The starting design is a 116-residue nanobody set against a bacterial protein of the TIGR04076 family, on a surface made mostly of loops. Every structure and binding effect here is a prediction, not a measurement, and may be mistaken.

Target sequence: MMAKVRITVVKRPVHEDLIDAYINKERYPDGFGRCPLWDEKKEFIVENWPDEPADFPCDWAWTDIQRDVAMLLFGANPPWMARPGTAISCCSDGFRPVSFLLERIEE

Starting nanobody: QVQLVESGGGLVRTGGSLRLSCAASGSTSGIYLWKWYRQAPGLQREWIATIVRTGGVSYASSVEGRFTGSRENEETVYLYLNNLEPEDTAVYYCEVVDLFRSKSYWGQGTQVTVSS

Computed backbone of the complex, before any changes:
């Protein structure tokens, strides 16, 4: 079987209230913006789990989402998703979490 | 505080090749991503490649197959420009993204001119 998973960046929130309240303003005098790693490319293919896509820009985000990738590859269809073989996942950046749509795709 | 220097530009004939380099100095430990852009006379800066920390490269469709990015080490990346055409004439820039400072740094650019 040659299933793969597509990762799509679908939302880049910024929690401005948390940033205003809790950021170290001496270290970040210009504040925090949305995560800059996803401006030009928002879609990636997982070819060889557990390896991240070769051009995936954030090892941290990969660590956060790769279990959901594995779950889909092993055949799960989370019942809260509208379409089988999909999941929503996110990175653990508490100020600006990136949301990813994961899709199992055949061949 | 990262300083970037692009180099390797010049005048070449159609069909020629160049290797551009981008060298970083200063506080480089936070560099996570390297990006190449170009800007031709006519204004819009165009993204052309991203080199990730592990050495993988994404390309814009306009250059895929002709340009190759590579990472030399933690402070230097290259962009190999092959089969150059007059439309590739531009100032080429690199940007580094410092993930931990939520900030990026830019070089001054290197001119590439492709003659007929």
């Amino acid at each position: 079987m040659m299933a793969k998973v597509r990762i799509t960046v679908v939302k880049r929130p910024v929690h401005e209230d948390l940033i205003d309240a809790y950021i170290n303003k001496e270290r970040y005098p210009d504040g925090f913006g949305r995560c800059p790693l996803w401006d030009e490319k928002k879609e990636f293919i997982v070819e060889n789990w557990p390896d991240e896509p070769a051009d995936f820009p954030c090892d941290w985000a990969w660590t956060d989402i790769q279990r959901d990738v594995a779950m889909l590859l092993f055949g799960a269809n989370p019942p809260w998703m509208a379409r089988p073989g999909t999941a929503i996942s996110c990175c653990s950046d508490g100020f600006r979490p990136v949301s990813f749509l994961l899709e199992r795709i055949e061949e | 505080q990262v300083q970037l220097v692009e180099s390797g530009g010049g005048l070449v004939r159609t069909g020629g090749s160049l290797r551009l380099s981008c060298a970083a100095s200063g506080s480089t430990s936070g560099i996570y991503l390297w990006k190449w852009y170009r800007q031709a006379p006519g204004l819009q800066r165009e993204w052309i490649a991203t080199i990730v920390r592990t050495g993988g490269v994404s390309y814009a469709s306009s250059v895929e197959g002709r340009f190759t990015g590579s990472r030399e080490n933690e402070e230097t990346v290259y962009l190999y420009l092959n089969n150059l055409e007059p439309e590739d004439t531009a100032v080429y820039y690199c940007e580094v993204v410092d993930l931990f400072r939520s900030k990026s740094y830019w070089g001054q650019g290197t001119q590439v001119t492709v003659s007929s």

Residues are numbered sequentially along each chain, not by an antibody scheme. In CDR1, Y32 and L33 rest on target L37, while K35 and framework residues Y37 and W47 meet target E40. CDR2 lies against target D55 and P57, and CDR3 reaches target Y28, F32, P36, L37 and R96. Each variant edits the parent, the best nanobody so far.

## Proline and alanine

R53 grazes target D59, and S102 touches target F32 while hydrogen-bonding to R96. What do R53->P and S102->A do together?

Predicted binding is about the same, so the parent stays. P53 only brushes the target. A102 gives up the hydrogen bond but lies against target Y28 and F32, perhaps an even trade.

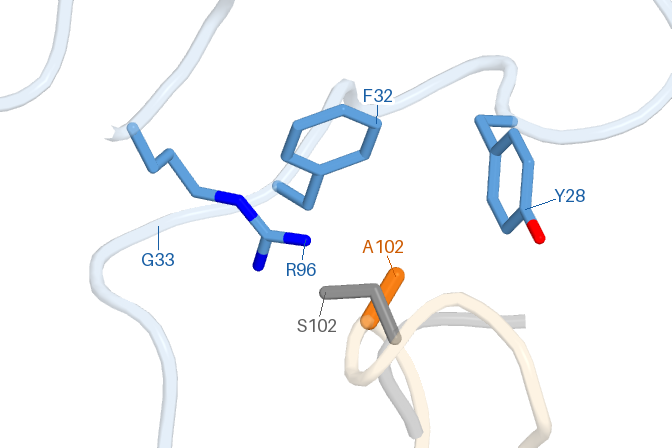
S102->A near target Y28, F32 and R96, with the old side chain gray, the new one orange and target residues blue. Here and below, any dashes link polar atoms that lie close in one sampled model; the text goes by what most predictions agree on, which may be fewer bonds.

## An acid in CDR2

T50 makes only glancing contact with target E40. How does T50->D fare?

It brings a predicted gain and becomes the parent. D50 is just as marginal a contact, and the binder loses Y32's hydrogen bond to target D59 and K35's packing against E40. The contacts do not explain this result.

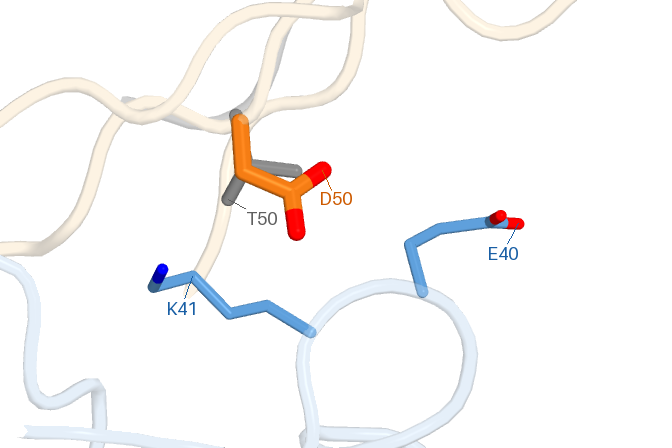
T50->D near target E40 and K41.

## Two larger side chains

Y32 leans on target L37 and C58, and V52 on target D55, F56 and P57. What follows from Y32->W with V52->R?

A large predicted loss follows, and the variant has no reliable modelled placement. Either bigger residue might crowd a close-fitting surface, but their effects cannot be separated.

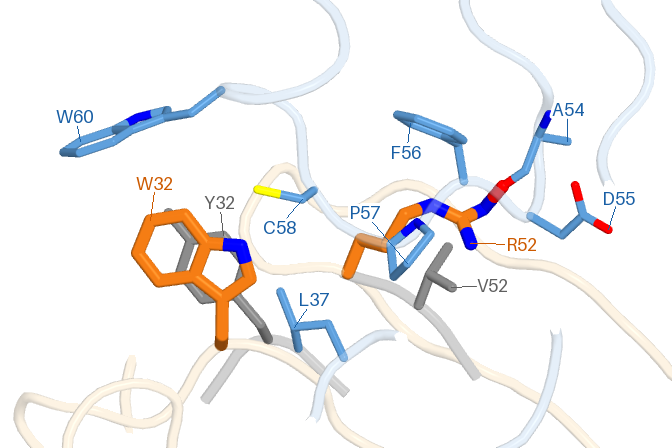
V52->R and Y32->W near target L37, D55, F56 and P57.

## Lysine and tyrosine

R53 has no lasting target contact in this parent, while S102 still meets target F32 and R96. Do R53->K and S102->Y make a difference?

The prediction hardly moves, and the parent stays. K53 skims target D59. Y102 lies against target F32 and R96 and hydrogen-bonds to D93, so there seems to be room for a ring, without evident benefit.

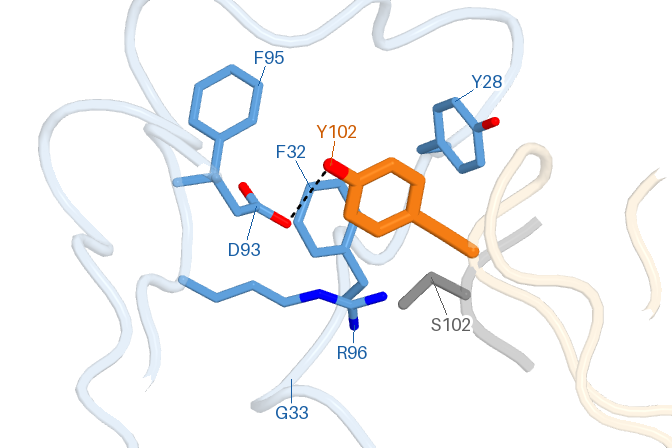
S102->Y near target F32, D93 and R96.

## Threonine and aspartate

V52 covers target D55 through P57, and S102 hydrogen-bonds to target R96. What about V52->T with S102->D?

The result is a predicted gain, and both edits carry forward. T52, shaped much like valine, adds a hydrogen bond to the backbone of target A54. D102 forms a salt bridge with target R96, bonds to the G33 backbone and touches Y28 and F32. Either edit could outweigh the polar links lost to target E40 and D55.

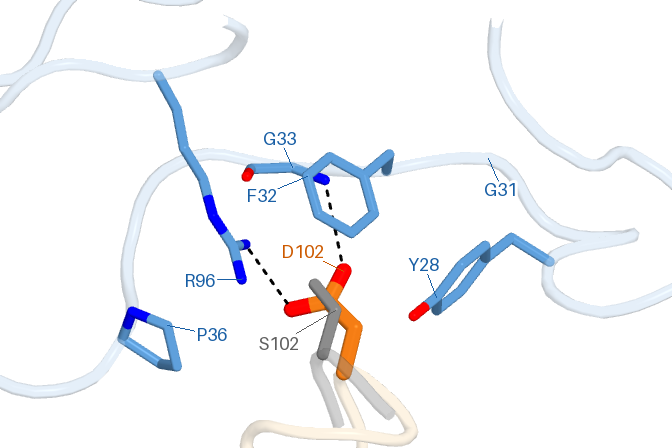
S102->D near target Y28, F32, G33 and R96.

## Valine and histidine

T52 bonds to the backbone of target A54, and L99 sits against target P36 and L37. How do T52->V and L99->H compare?

The predicted loss is large. V52 lacks the hydrogen bond, and H99 leaves target P36, though its backbone bonds to R96. Earlier parents tolerated V52, which casts suspicion on the polar histidine without proving it responsible.

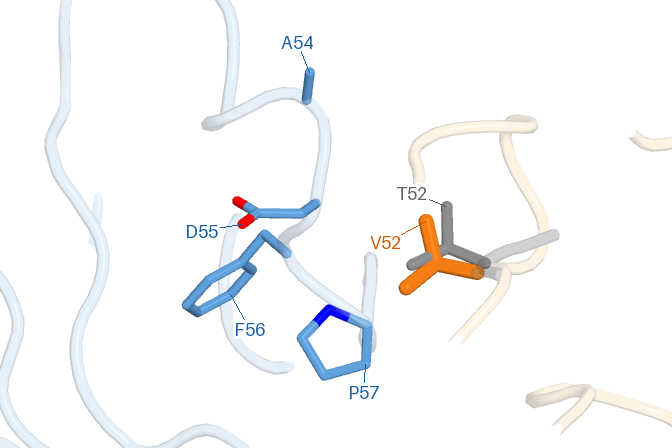
T52->V near target A54, D55 and P57.

## Positions 33 and 58

L33 contacts target L37, and S58 lies against target K41. What happens with L33->H and S58->D?

This pair gives a large predicted loss, with no trustworthy binding position. Histidine may suit the nonpolar contact poorly, and aspartate may be repelled by target D55 despite the nearby lysine.

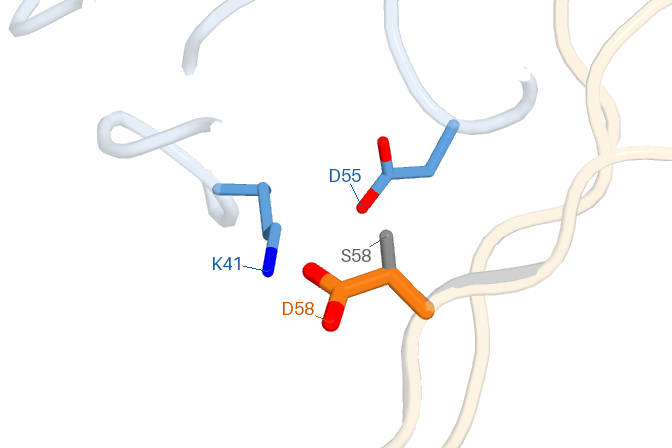
S58->D near target K41 and D55, with the variant overlaid on the earlier design's pose.

## Moving an aromatic ring

F100 uses its backbone to bond to target R27 and Y28, and D102 pairs with target R96. Where do F100->N and D102->F lead?

They lead to a predicted loss. N100 keeps only the bond to target Y28. F102 touches target Y28 and F32 but cannot make aspartate's polar links, a plausible cost.

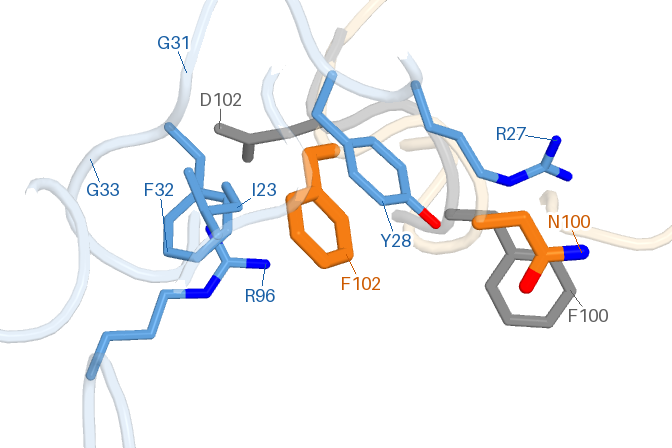
D102->F and F100->N near target R27, Y28, F32 and R96.

## Methionine at 99

L99 nestles against target P36 and L37. How does L99->M, another nonpolar residue, perform?

It comes out as a predicted loss. M99 holds no consistent target contact, suggesting that leucine's branched shape matters as well as its greasiness.

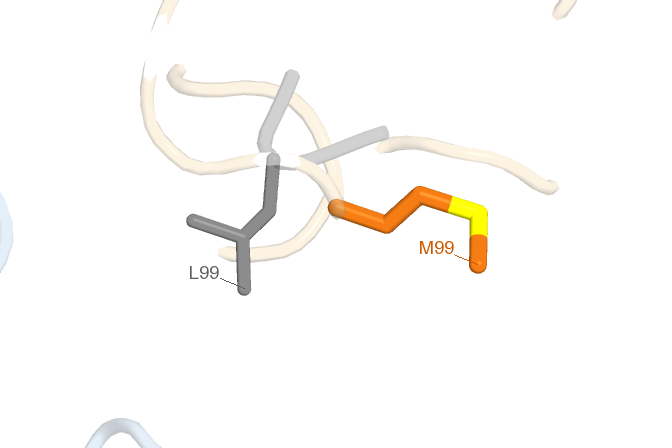
L99->M, with the old binder overlaid on the new pose and no target residue near enough to draw.

## Alanine at 102

D102 touches target Y28 and F32 and makes polar links to G33 and R96. What does D102->A do alone?

The edit produces a predicted loss. A102 still meets both aromatic rings, but the salt bridge and hydrogen bond vanish. This single edit points to the carboxylate as the valuable part.

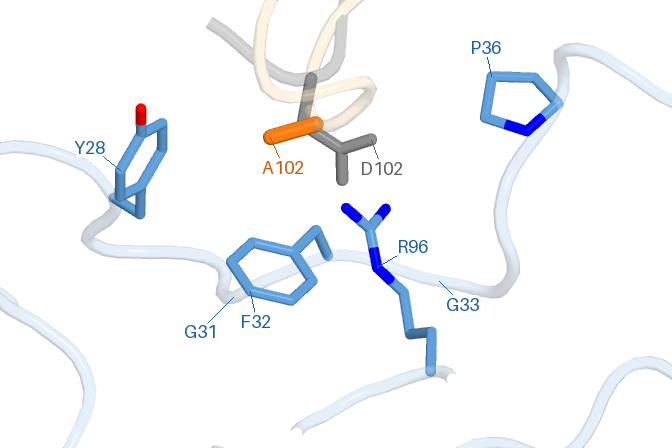
D102->A near target Y28, F32, G33 and R96.

## One smaller, one larger

T52 contacts target A54, D55 and P57, while S58 meets target K41. What comes of T52->S with S58->Y?

A predicted loss leaves the parent in place. S52 keeps the bond to target A54 but loses P57, and Y58 spreads over target E40 and K41. Threonine's missing methyl group may matter, though the tyrosine could also be responsible.

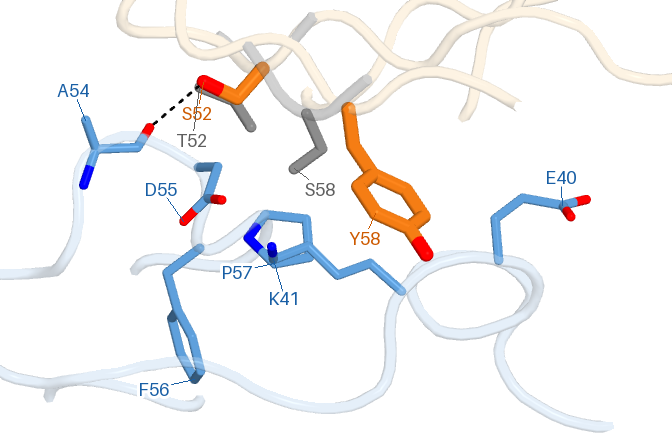
T52->S and S58->Y near target E40, K41, A54 and P57.

## Leucine at 101

R101 just brushes target Y28. Does R101->L matter?

Predicted binding is essentially unchanged, and R101 stays. L101 only skirts target R27 and Y28, so this side chain probably contributes little, and a new salt bridge from binder K103 to target D30 brings no clear advantage.

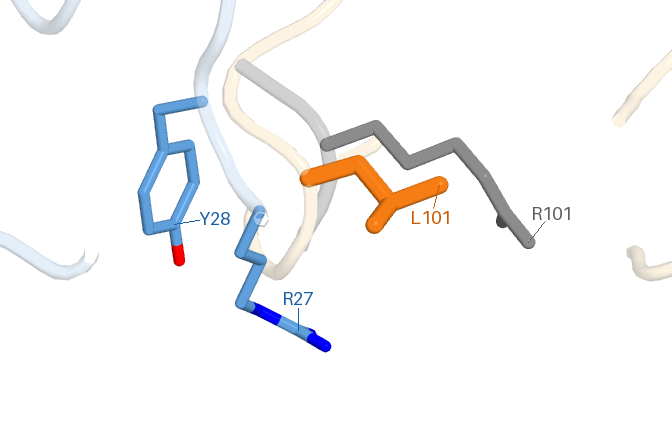
R101->L near target R27 and Y28.

## Arginine and valine

G56 lies at the fringe of target A54 and D55, and L99 contacts target P36 and L37. What is the effect of G56->R with L99->V?

The variant suffers a large predicted loss. V99 retains both contacts, and R56 forms salt bridges with target E52 and D59. However, the pose shifts, separating T52 from target A54 and D55, and W47 from target E40. The new bonds may come at the expense of the overall fit.

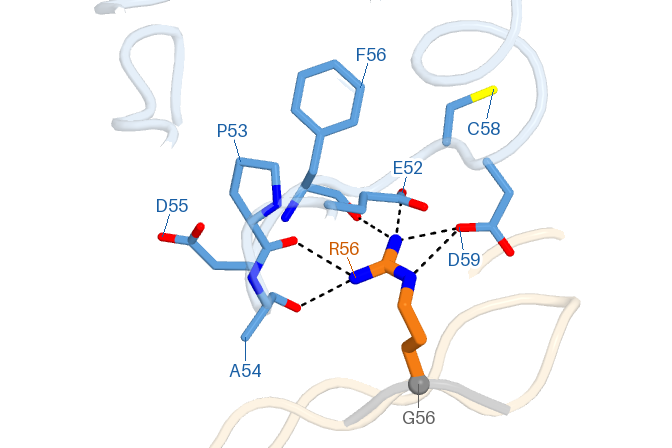
G56->R near target E52, A54 and D59, with the old binder overlaid on the new pose.

## Histidine at 32

Y32 rests on target L37 and C58. How does the smaller ring of Y32->H do?

A loss is predicted. H32 keeps target L37 but not C58, and F100 picks up target W60. Tyrosine probably covers this nonpolar patch better.

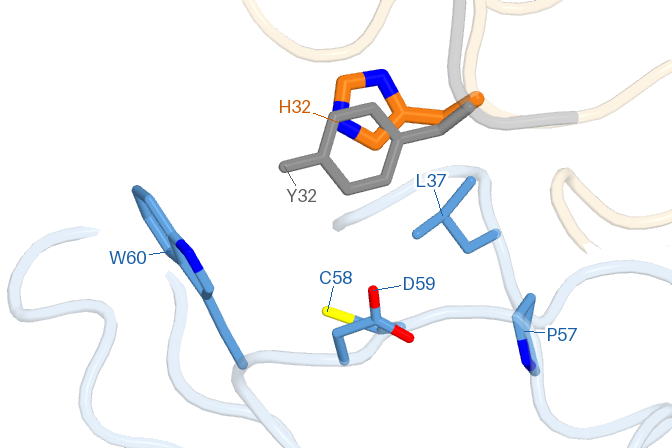
Y32->H near target L37 and C58.

## Two opposite charges

T54 grazes target A54, and F100's backbone bonds to target R27 and Y28. What do T54->K and F100->D bring?

They bring a predicted gain and make the new parent. K54 lies along target E52 and A54, with salt bridges to E52 and D59. D100 keeps the backbone bond to target R27, and binder K103 pairs with target D30. Each new charge complements its surroundings, so either may help.

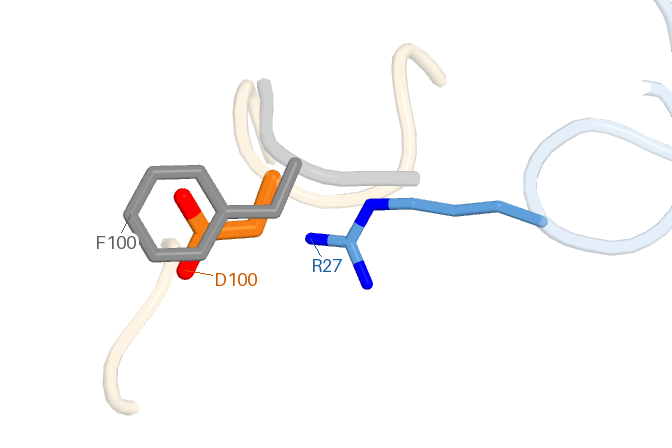
F100->D near target R27.

## Proline and arginine

T52 hydrogen-bonds to target A54, and D100's backbone to target R27. How do T52->P and D100->R turn out?

Together they give a predicted loss. P52 still touches target D55 and P57 but cannot bond to A54, although binder G56 now does. R100 brings positive charge close to target R27, where repulsion is likely.

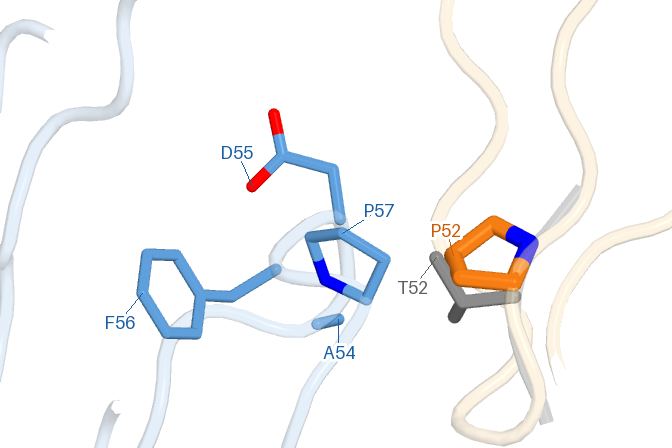
T52->P near target A54, D55 and P57.

## Isoleucine at 103

K103 forms a salt bridge with target D30. What does K103->I change?

Predicted binding stays about level, and K103 is kept. I103 simply rests against target D30, so the salt bridge appears dispensable.

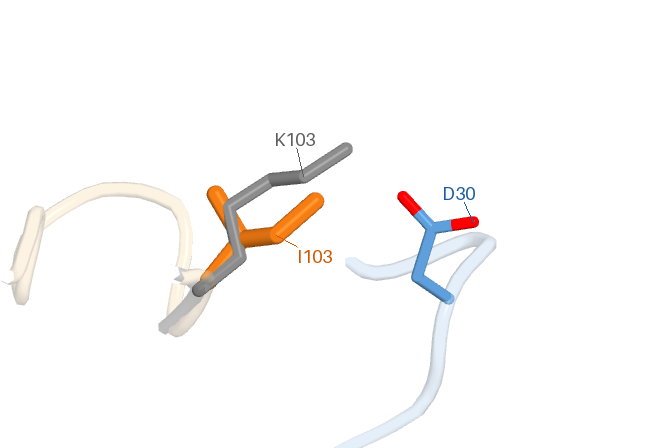
K103->I near target D30.

## Isoleucine and tyrosine

L33 touches target L37, and T52 meets target A54, D55 and P57. What about L33->I with T52->Y?

The outcome is a large predicted loss. I33 reaches target L37 and P57. Y52 keeps target D55 and P57 but loses the A54 bond, and distant D102 loses its bond to target G33. Tyrosine's bulk or isoleucine's different branching may disturb the fit.

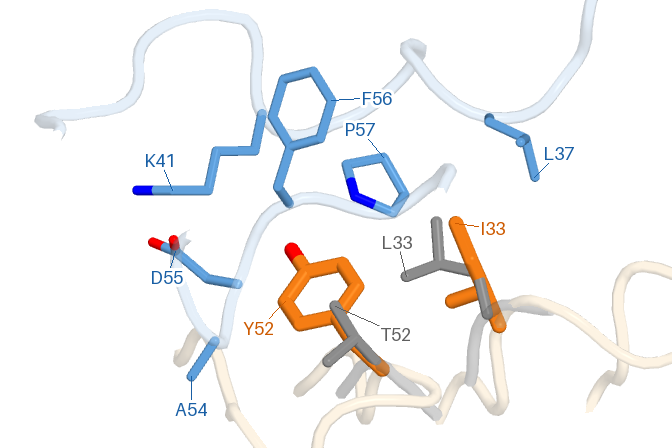
T52->Y and L33->I near target L37, A54, D55 and P57.

## Asparagine at 33

L33 lies against target L37. How does the similarly sized L33->N fare alone?

Here the prediction is a large loss. N33 still touches target L37, and binder Y32 and K35 gain hydrogen bonds. The likely cost is placing a polar amide against a nonpolar side chain.

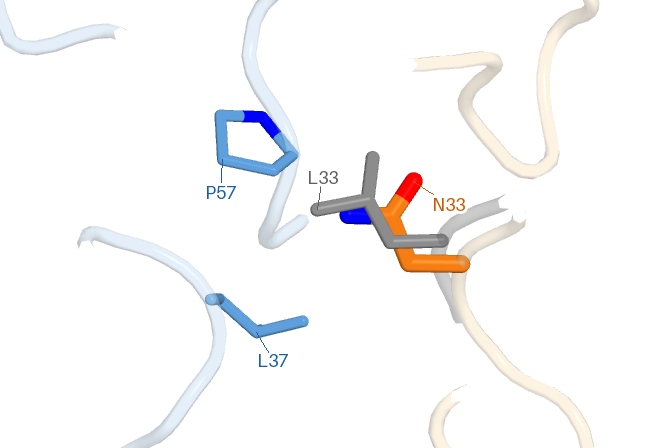
L33->N near target L37 and P57.

## What the predictions favor

The best design carries T50->D, V52->T, T54->K, F100->D and S102->D. It shows a large predicted gain over the start, with a confidently modelled interface.

Final nanobody: QVQLVESGGGLVRTGGSLRLSCAASGSTSGIYLWKWYRQAPGLQREWIADITRKGGVSYASSVEGRFTGSRENEETVYLYLNNLEPEDTAVYYCEVVDLDRDKSYWGQGTQVTVSS

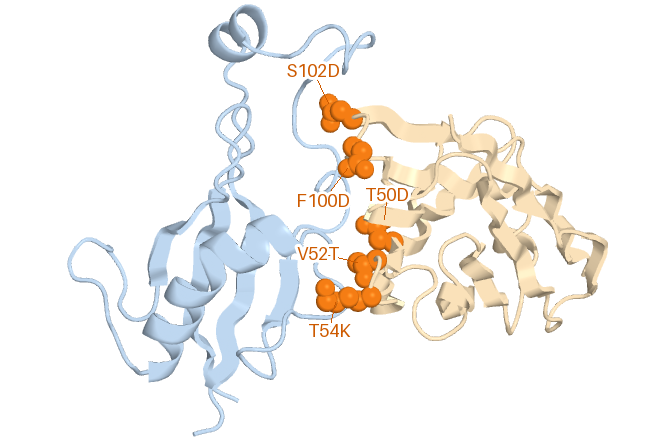
The whole final complex, with the target pale blue, the binder pale orange and side chains that differ from the start as orange spheres.

The predictions favor a nonpolar center over target P36 and L37, supplied by binder Y32, L33, V97 and L99. Single edits support tyrosine at 32 and leucine at both 33 and 99.

Around that center, they favor matched polar partners, most clearly binder D102 facing target R96 and G33. Paired edits also support a compact threonine at 52 for target A54 and P57, lysine at 54 for target E52 and D59, and aspartate at 100 near target R27. Aspartate at 50 helps for unclear reasons, while 53, 101 and 103 tolerate the replacements tried.

The predictions argue against polar residues at 33 and against removing the acid at 102. With less certainty, they disfavor bulk at 52, positive charge at 100 and extra salt bridges that come with a displaced binder.